# A minibinder at the surface of an HTH cro/C1-type domain

The target is a bacterial HTH cro/C1-type domain-containing protein.

Target sequence: MQKRTVQRGRPAGSTTFDAELAQAFGVAVRALRTERGIAQETLANLAGIERSHMGKIERGEHAPTLAIIFKIAGALECSTAALMAEAENRLSASET

Starting binder: QRRRYYNAFKRMLRRLGLSPEARREFLALFAMILSAPPDDGDDPAAAEEIARQMSPEARAARYRAQYRFMRLVVLRYRRRAAQ

Structure prediction before any mutation:
């Protein structure tokens, strides 16, 4: 029997749209941050977010709440619309 | 190069009429930003290597980006303080 229960119970083995969105958002945040020349810890401090939490967001490991999105956009000195537009660009680029 | 951007920022804070306390706080923040090496957030050793490989032109562009960003932060602060 080739029953590998690991595959059936493996949530991390599947890429979902929510996971892809979290990854695209994290990439967008990192891109906008590095464009401004600021360190991840600096962005976390400006946004009022724990550095470890910011790291997880940038790596796409956590989906941010709406409140977190507004905090990050404010810290980056951009609109949430601009931040989300960048995330959408990264999401579209993943089709390759 | 870094000192030039720090001094320009200091002059800008005075021109905007910020209190001495606000000027000190913004200068401390900008000094911290100017001194932080570029990073991807995941690997401090990579940050050091990235900084070592950075051309003088890229380094200057980064300082300009940091200055422009901090200017926006200060202008937002000033708008809110003026209400």
């Amino acid at each position: 029997m080739q029953k590998r229960t690991v595959q059936r119970g493996r949530p991390a083995g599947s890429t979902t749209f929510d996971a892809e969105l979290a990854q695209a958002f994290g990439v967008a945040v990192r891109a906008l941050r590095t464009e401004r020349g600021i360190a991840q810890e600096t962005l976390a401090n400006l946004a009022g977010i724990e550095r470890s939490h910011m790291g997880k967001i940038e790596r796409g490991e956590h989906a941010p709440t709406l409140a977190i999105i507004f905090k990050i956009a404010g810290a980056l000195e951009c609109s949430t619309a601009a931040l989300m537009a960048e995330a959408e660009n990264r999401l579209s680029a993943s089709e390759t | 190069q870094r000192r030039r951007y720090y001094n320009a920022f200091k002059r800008m804070l005075r021109r905007l009429g910020l209190s001495p306390e606000a000027r000190r706080e913004f200068l401390a923040l900008f000094a911290m930003i100017l001194s932080a090496p570029p990073d991807d957030g995941d690997d401090p050793a990579a940050a050091e290597e990235i900084a070592r490989q950075m051309s003088p032109e890229a380094r200057a562009a980064r300082y300009r980006a940091q200055y422009r960003f901090m200017r926006l932060v200060v202008l937002r602060y000033r708008r809110r303080a003026a209400q």

Every structure and binding effect described here is a computational prediction rather than a measurement.

## The binding face of helix 4

The first candidate carries F69W. In the starting design, which serves as the parent, F69 on binder helix 4 rests against target residues R36, I38, L46, A75, L76 and E77. With F69W, predicted binding comes out far weaker than for the parent. No reliable bound arrangement emerges, perhaps because the larger indole ring cannot fit where the phenyl ring sits.

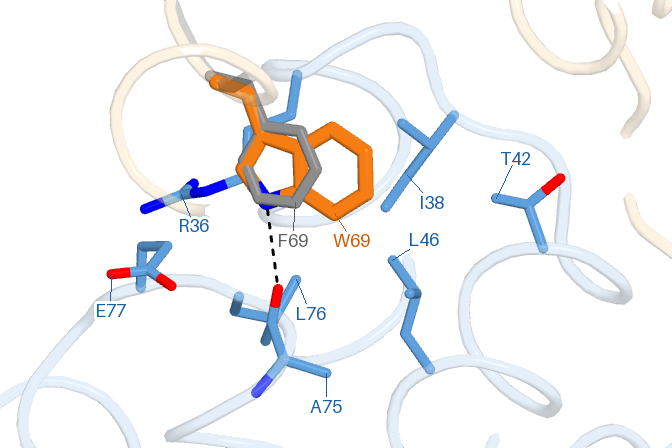
F69W with target residues including R36, I38, L46 and E77, showing the old side chain in gray, the new one in orange and the target in blue. Only one of the repeated predictions is pictured each time, with dashes for its possible hydrogen bonds; the text goes by what most predictions agree on, which may be fewer bonds.

A65L alters a helix 4 alanine that touches the target's R36. The takeaway is that modelled binding deteriorates. Leucine reaches target I38, L46 and E77 as well as R36, but the binder docks differently. The extra bulk probably displaces the helix, so a wider reach need not mean a better fit.

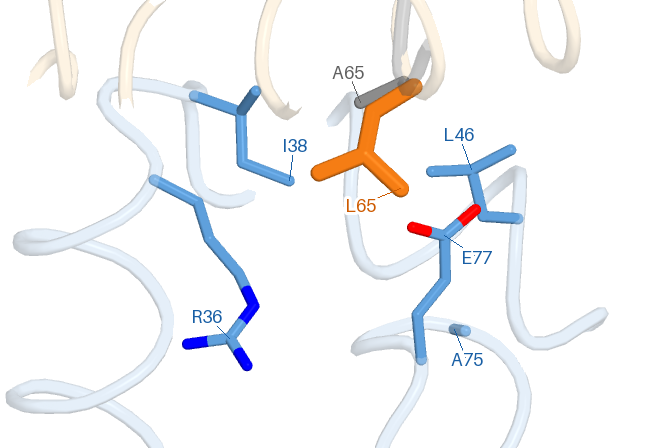
A65L with target R36, I38, L46 and E77, the old binder laid onto the new pose.

F69G removes the ring that lies among target I38, L46 and their neighbours. Against the parent, this candidate is predicted to be far weaker. The complex has no dependable pose. Glycine would leave the largely nonpolar patch uncovered, and its flexibility may also loosen the helix.

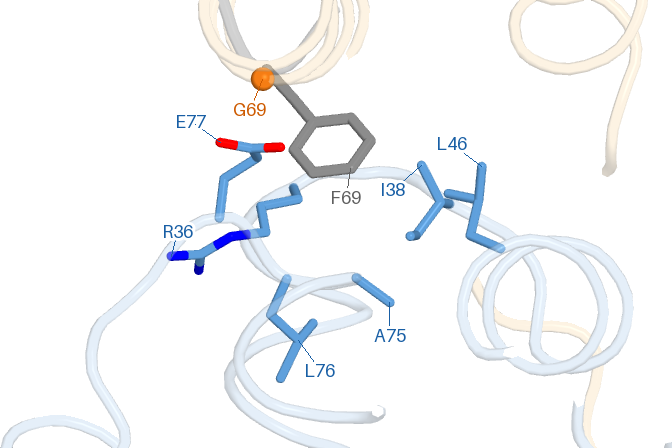
F69G laid onto the parent's pose, with target residues including I38, L46 and L76.

V73R changes a helix 4 valine that lies against the target's E77. Incorporating it is expected to boost affinity. Arginine keeps that contact, adds a salt bridge to E77 and reaches target L46, which binder L29 now also touches. Its long stem and positive tip plausibly suit a place where a nonpolar surface borders an acidic residue. This candidate becomes the parent.

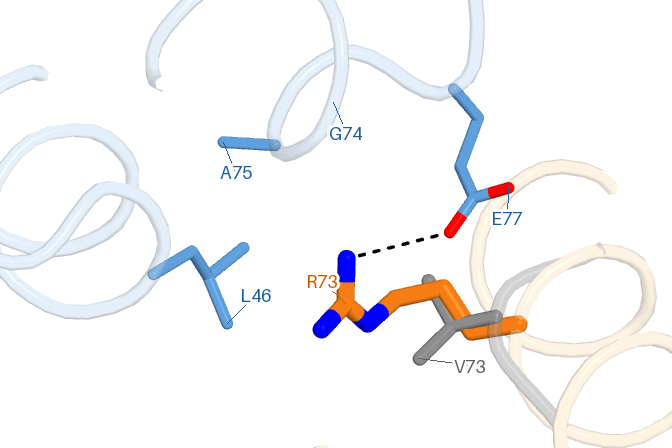
V73R with target L46, G74, A75 and E77.

## Helix 2 and the helix 4 contacts

S35A edits a serine on binder helix 2 that has no persistent contact with the target. Predicted affinity is essentially unaltered. Alanine makes no lasting contact either, and binder F69 loses touch with target A75 at no evident cost. The hydroxyl seems to matter little, and the parent keeps its serine.

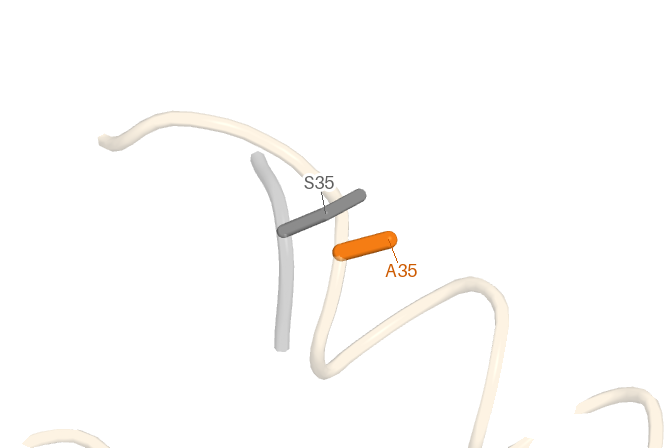
S35A, with no target residue near enough to be drawn.

F69P puts proline in place of the ring that meets target R36, I38, L46 and the stretch from A75 to E77. With this edit, computed binding comes out much weaker than for the parent. No convincing complex forms. Proline cannot cover the same surface and, lacking a backbone NH, probably disturbs helix 4 too.

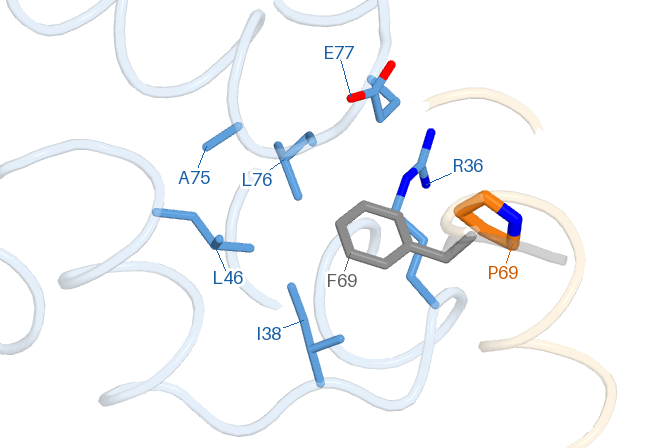
F69P laid onto the parent's pose, with target residues including R36, I38 and L46.

R76W replaces a helix 4 arginine that forms a salt bridge with target E77. Here the prediction is that binding deteriorates sharply. The binder finds no trustworthy placement. Tryptophan cannot pair with the carboxylate and brings a rigid, bulky ring, and either change could be responsible.

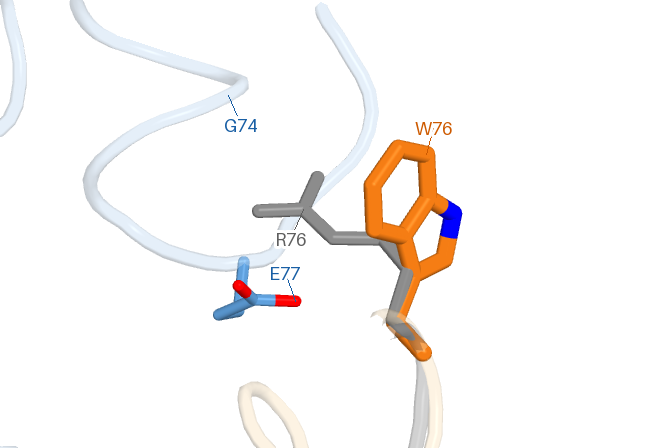
R76W laid onto the parent's pose, with target G74 and E77.

I33N makes a polar residue of the helix 2 isoleucine that nestles against target I38 and T42. Relative to the parent, modelled binding is weaker. Asparagine still touches T42 and hydrogen-bonds to it and to the backbone of target G37 and A39, but it loses I38.

The surrounding contacts rearrange. Binder D39 and D40 gain salt bridges to target R30 and R33, respectively, while binder D40 and D42 lose their links to R30 and binder R62 loses its hydrogen bond to G37. The new polar bonds apparently do not repay these losses and the missing nonpolar fit.

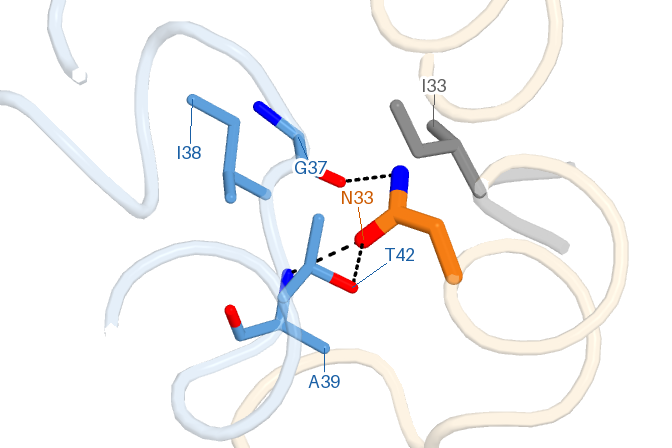
I33N with target G37, I38, A39 and T42.

R73A shortens the binder arginine that touches target L46 and pairs with E77. Incorporating it is predicted to reduce affinity. Alanine still meets E77 but has neither the salt bridge nor the reach to L46, and a new hydrogen bond from binder R76 to the E77 backbone does not compensate. Like the earlier comparison with valine, this suggests that a long, positive side chain is useful here.

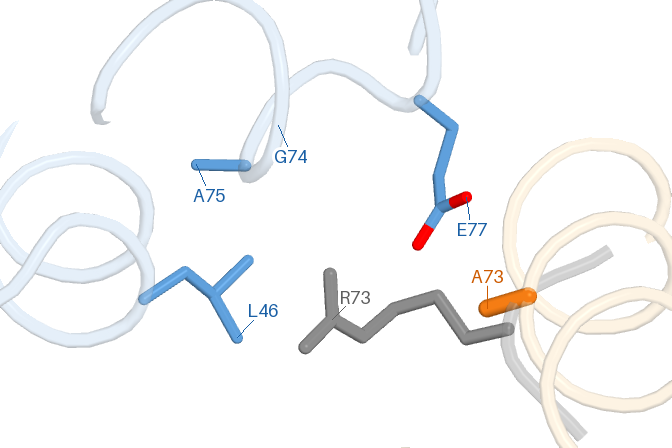
R73A with target L46, G74, A75 and E77.

L72F edits a helix 4 leucine that only grazes the target's E77. The candidate's predicted affinity is compromised. Phenylalanine makes the same marginal contact, so the added bulk gains nothing visible, and the contacts do not explain the decline.

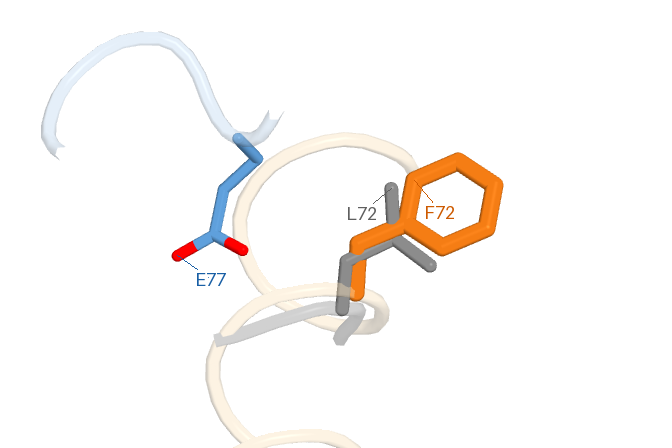
L72F with target E77.

## Around the target's G37 loop

I33Y introduces an aromatic ring where the binder's isoleucine meets target I38 and T42. With I33Y, binding is predicted to be far weaker than for the parent. The model settles on no credible pose. Tyrosine is probably too long and rigid for a space that accommodates a compact, branched side chain.

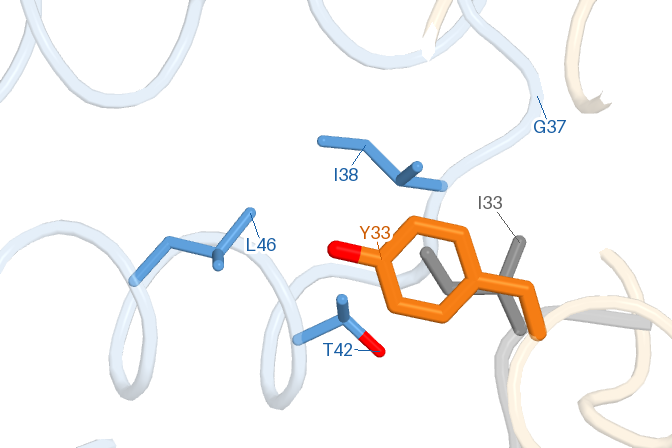
I33Y with target G37, I38, T42 and L46.

R62P replaces a helix 4 arginine that lies against target G37 and donates a hydrogen bond to its backbone. The upshot is that computed binding deteriorates. Proline only brushes G37, and binder D40 loses its backbone hydrogen bond to target R30, although binder D39 gains a salt bridge there. Losing the bond to G37 is a likely cause, and proline may also strain the helix.

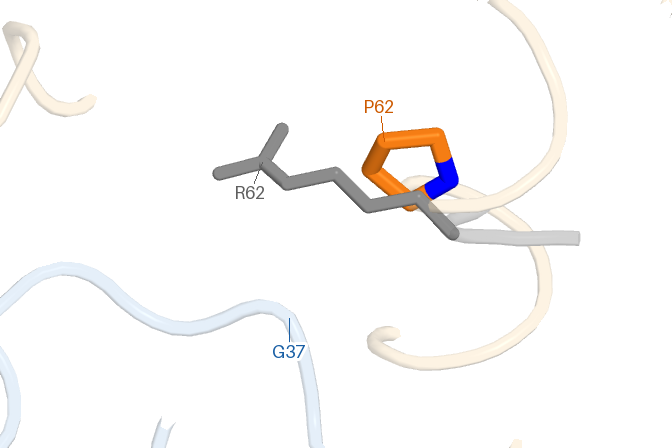
R62P with target G37.

F26H changes a helix 2 phenylalanine that makes no sustained contact with the target. Compared with the parent, predicted binding is stronger. Histidine also stays clear of the target, while binder F69 loses its contact with target A75 and binder R73 its contact with target L46. These changes do not account for the gain, which may arise indirectly from how the binder's helices sit together. The candidate becomes the parent, now carrying F26H/V73R.

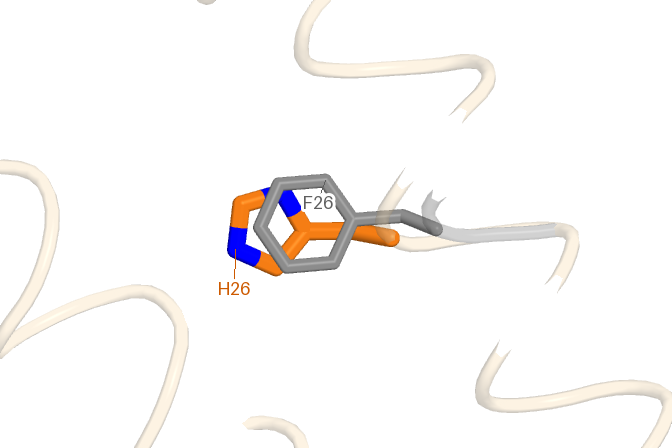
F26H, with no target residue within drawing range.

I33F enlarges the binder isoleucine, which in this parent rests on target I38. Incorporating it is expected to reduce affinity greatly. The ring touches target I38, T42 and L46, but binder F69 loses its own contact with L46. The two rings may compete for that surface. Since tyrosine also fares badly, aromatic bulk seems to be the problem, with or without a hydroxyl.

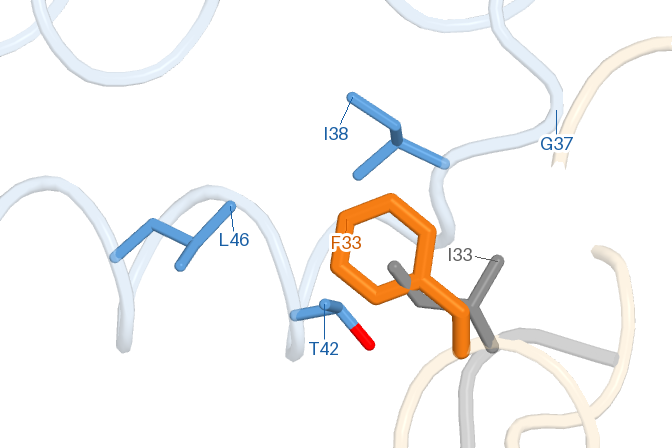
I33F with target G37, I38, T42 and L46.

R62F puts a ring in place of the binder arginine that touches and hydrogen-bonds to target G37. Modelled affinity is severely compromised. Phenylalanine lies against target A39 instead, and the neighbouring contacts shift: binder A65 moves from target R36 to G37, and binder Q66 no longer rests on G37. Neither proline nor phenylalanine has a side-chain hydrogen-bond donor, which suggests that the target's loop needs one here.

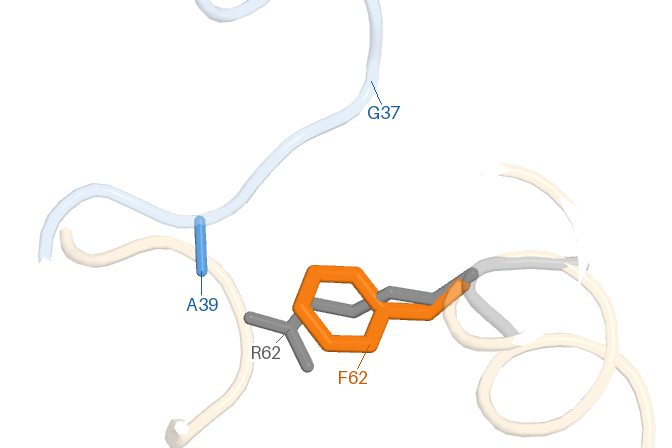
R62F with target G37 and A39, the old binder laid onto the new pose.

## The target's L46 and E77 surfaces

F69S substitutes a small polar residue for the binder ring that contacts target R36, I38, L46, L76 and E77. With F69S, computed binding comes out far below that of the parent. No well-defined complex results. Serine presumably leaves the patch unfilled, and together with tryptophan, glycine and proline it points to a need for both nonpolar surface and a closely matched size.

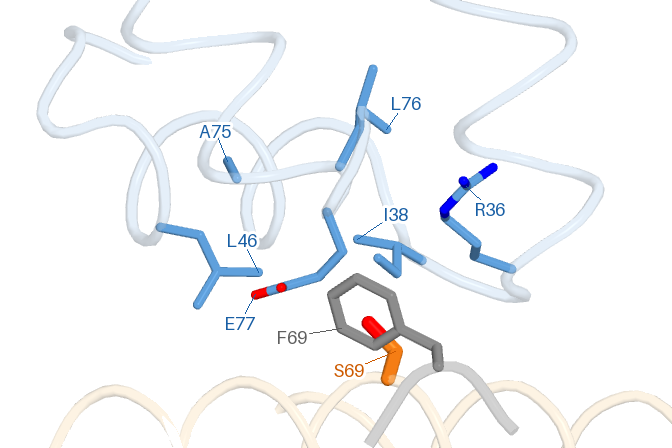
F69S with target residues including I38, L46, L76 and E77.

L29F edits a helix 2 leucine that leans on target L46. The takeaway from the prediction is that binding deteriorates. Phenylalanine touches the same residue and gains no new partner. The contacts offer no clear reason, though a flat ring may fit less comfortably than leucine.

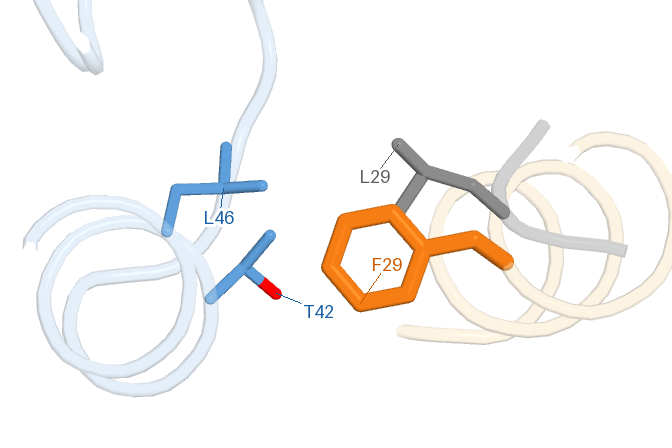
L29F with target T42 and L46.

L72R places a positive charge where the binder's leucine makes only glancing contact with target E77. Against the parent, this candidate is predicted to be stronger. Arginine lies more fully against E77, though it forms no salt bridge and comes close to the like-charged target R36. The closer contact and added positive charge near E77 probably outweigh that repulsion, advantages that phenylalanine does not offer. The edit is kept.

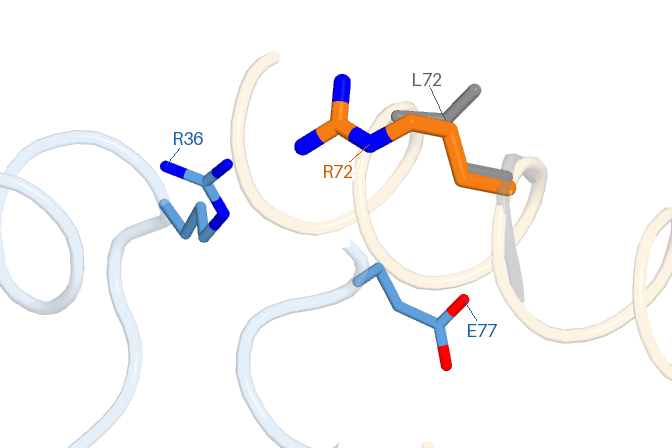
L72R with target R36 and E77.

## What the target asks of a binder

The best design carries F26H/L72R/V73R. Its predicted binding is far stronger than that of the starting design, and its interface is modelled with confidence.

Final binder: QRRRYYNAFKRMLRRLGLSPEARREHLALFAMILSAPPDDGDDPAAAEEIARQMSPEARAARYRAQYRFMRRRVLRYRRRAAQ

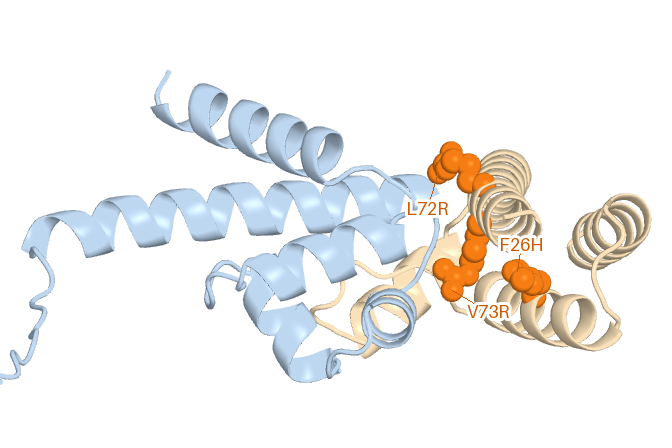
The whole final complex, with the target in pale blue, the binder in pale orange and the side chains that differ from the start as orange spheres.

The predictions favor a closely fitted nonpolar centre. Binder F69 covers the patch around target I38, L46 and L76, and none of the replacements tried yields a reliable complex. Beside it, the models prefer isoleucine at binder position 33, against target I38 and T42, leucine at 29, against L46, and a small alanine at 65, against R36.

Around that centre, they favor polar and charged partners. Binder R72, R73 and R76 gather at target E77, with R73 and R76 forming salt bridges. Binder R62 and Q66 hydrogen-bond to the backbone of target G37. The binder's acidic loop residues D39, D40 and D42 meet target R33, R30 and R59, respectively, although no edit tests them directly. Away from the contact surface, histidine is preferred to phenylalanine at binder position 26 for unclear reasons.

The predictions argue against added bulk at binder positions 29, 33, 65 and 69, a polar residue such as asparagine at 33, small residues at 69, and proline at the helix 4 contacts. They also disfavor aromatic rings at 62, 72 and 76, where this target is best matched by the reach, charge and hydrogen bonding of arginine.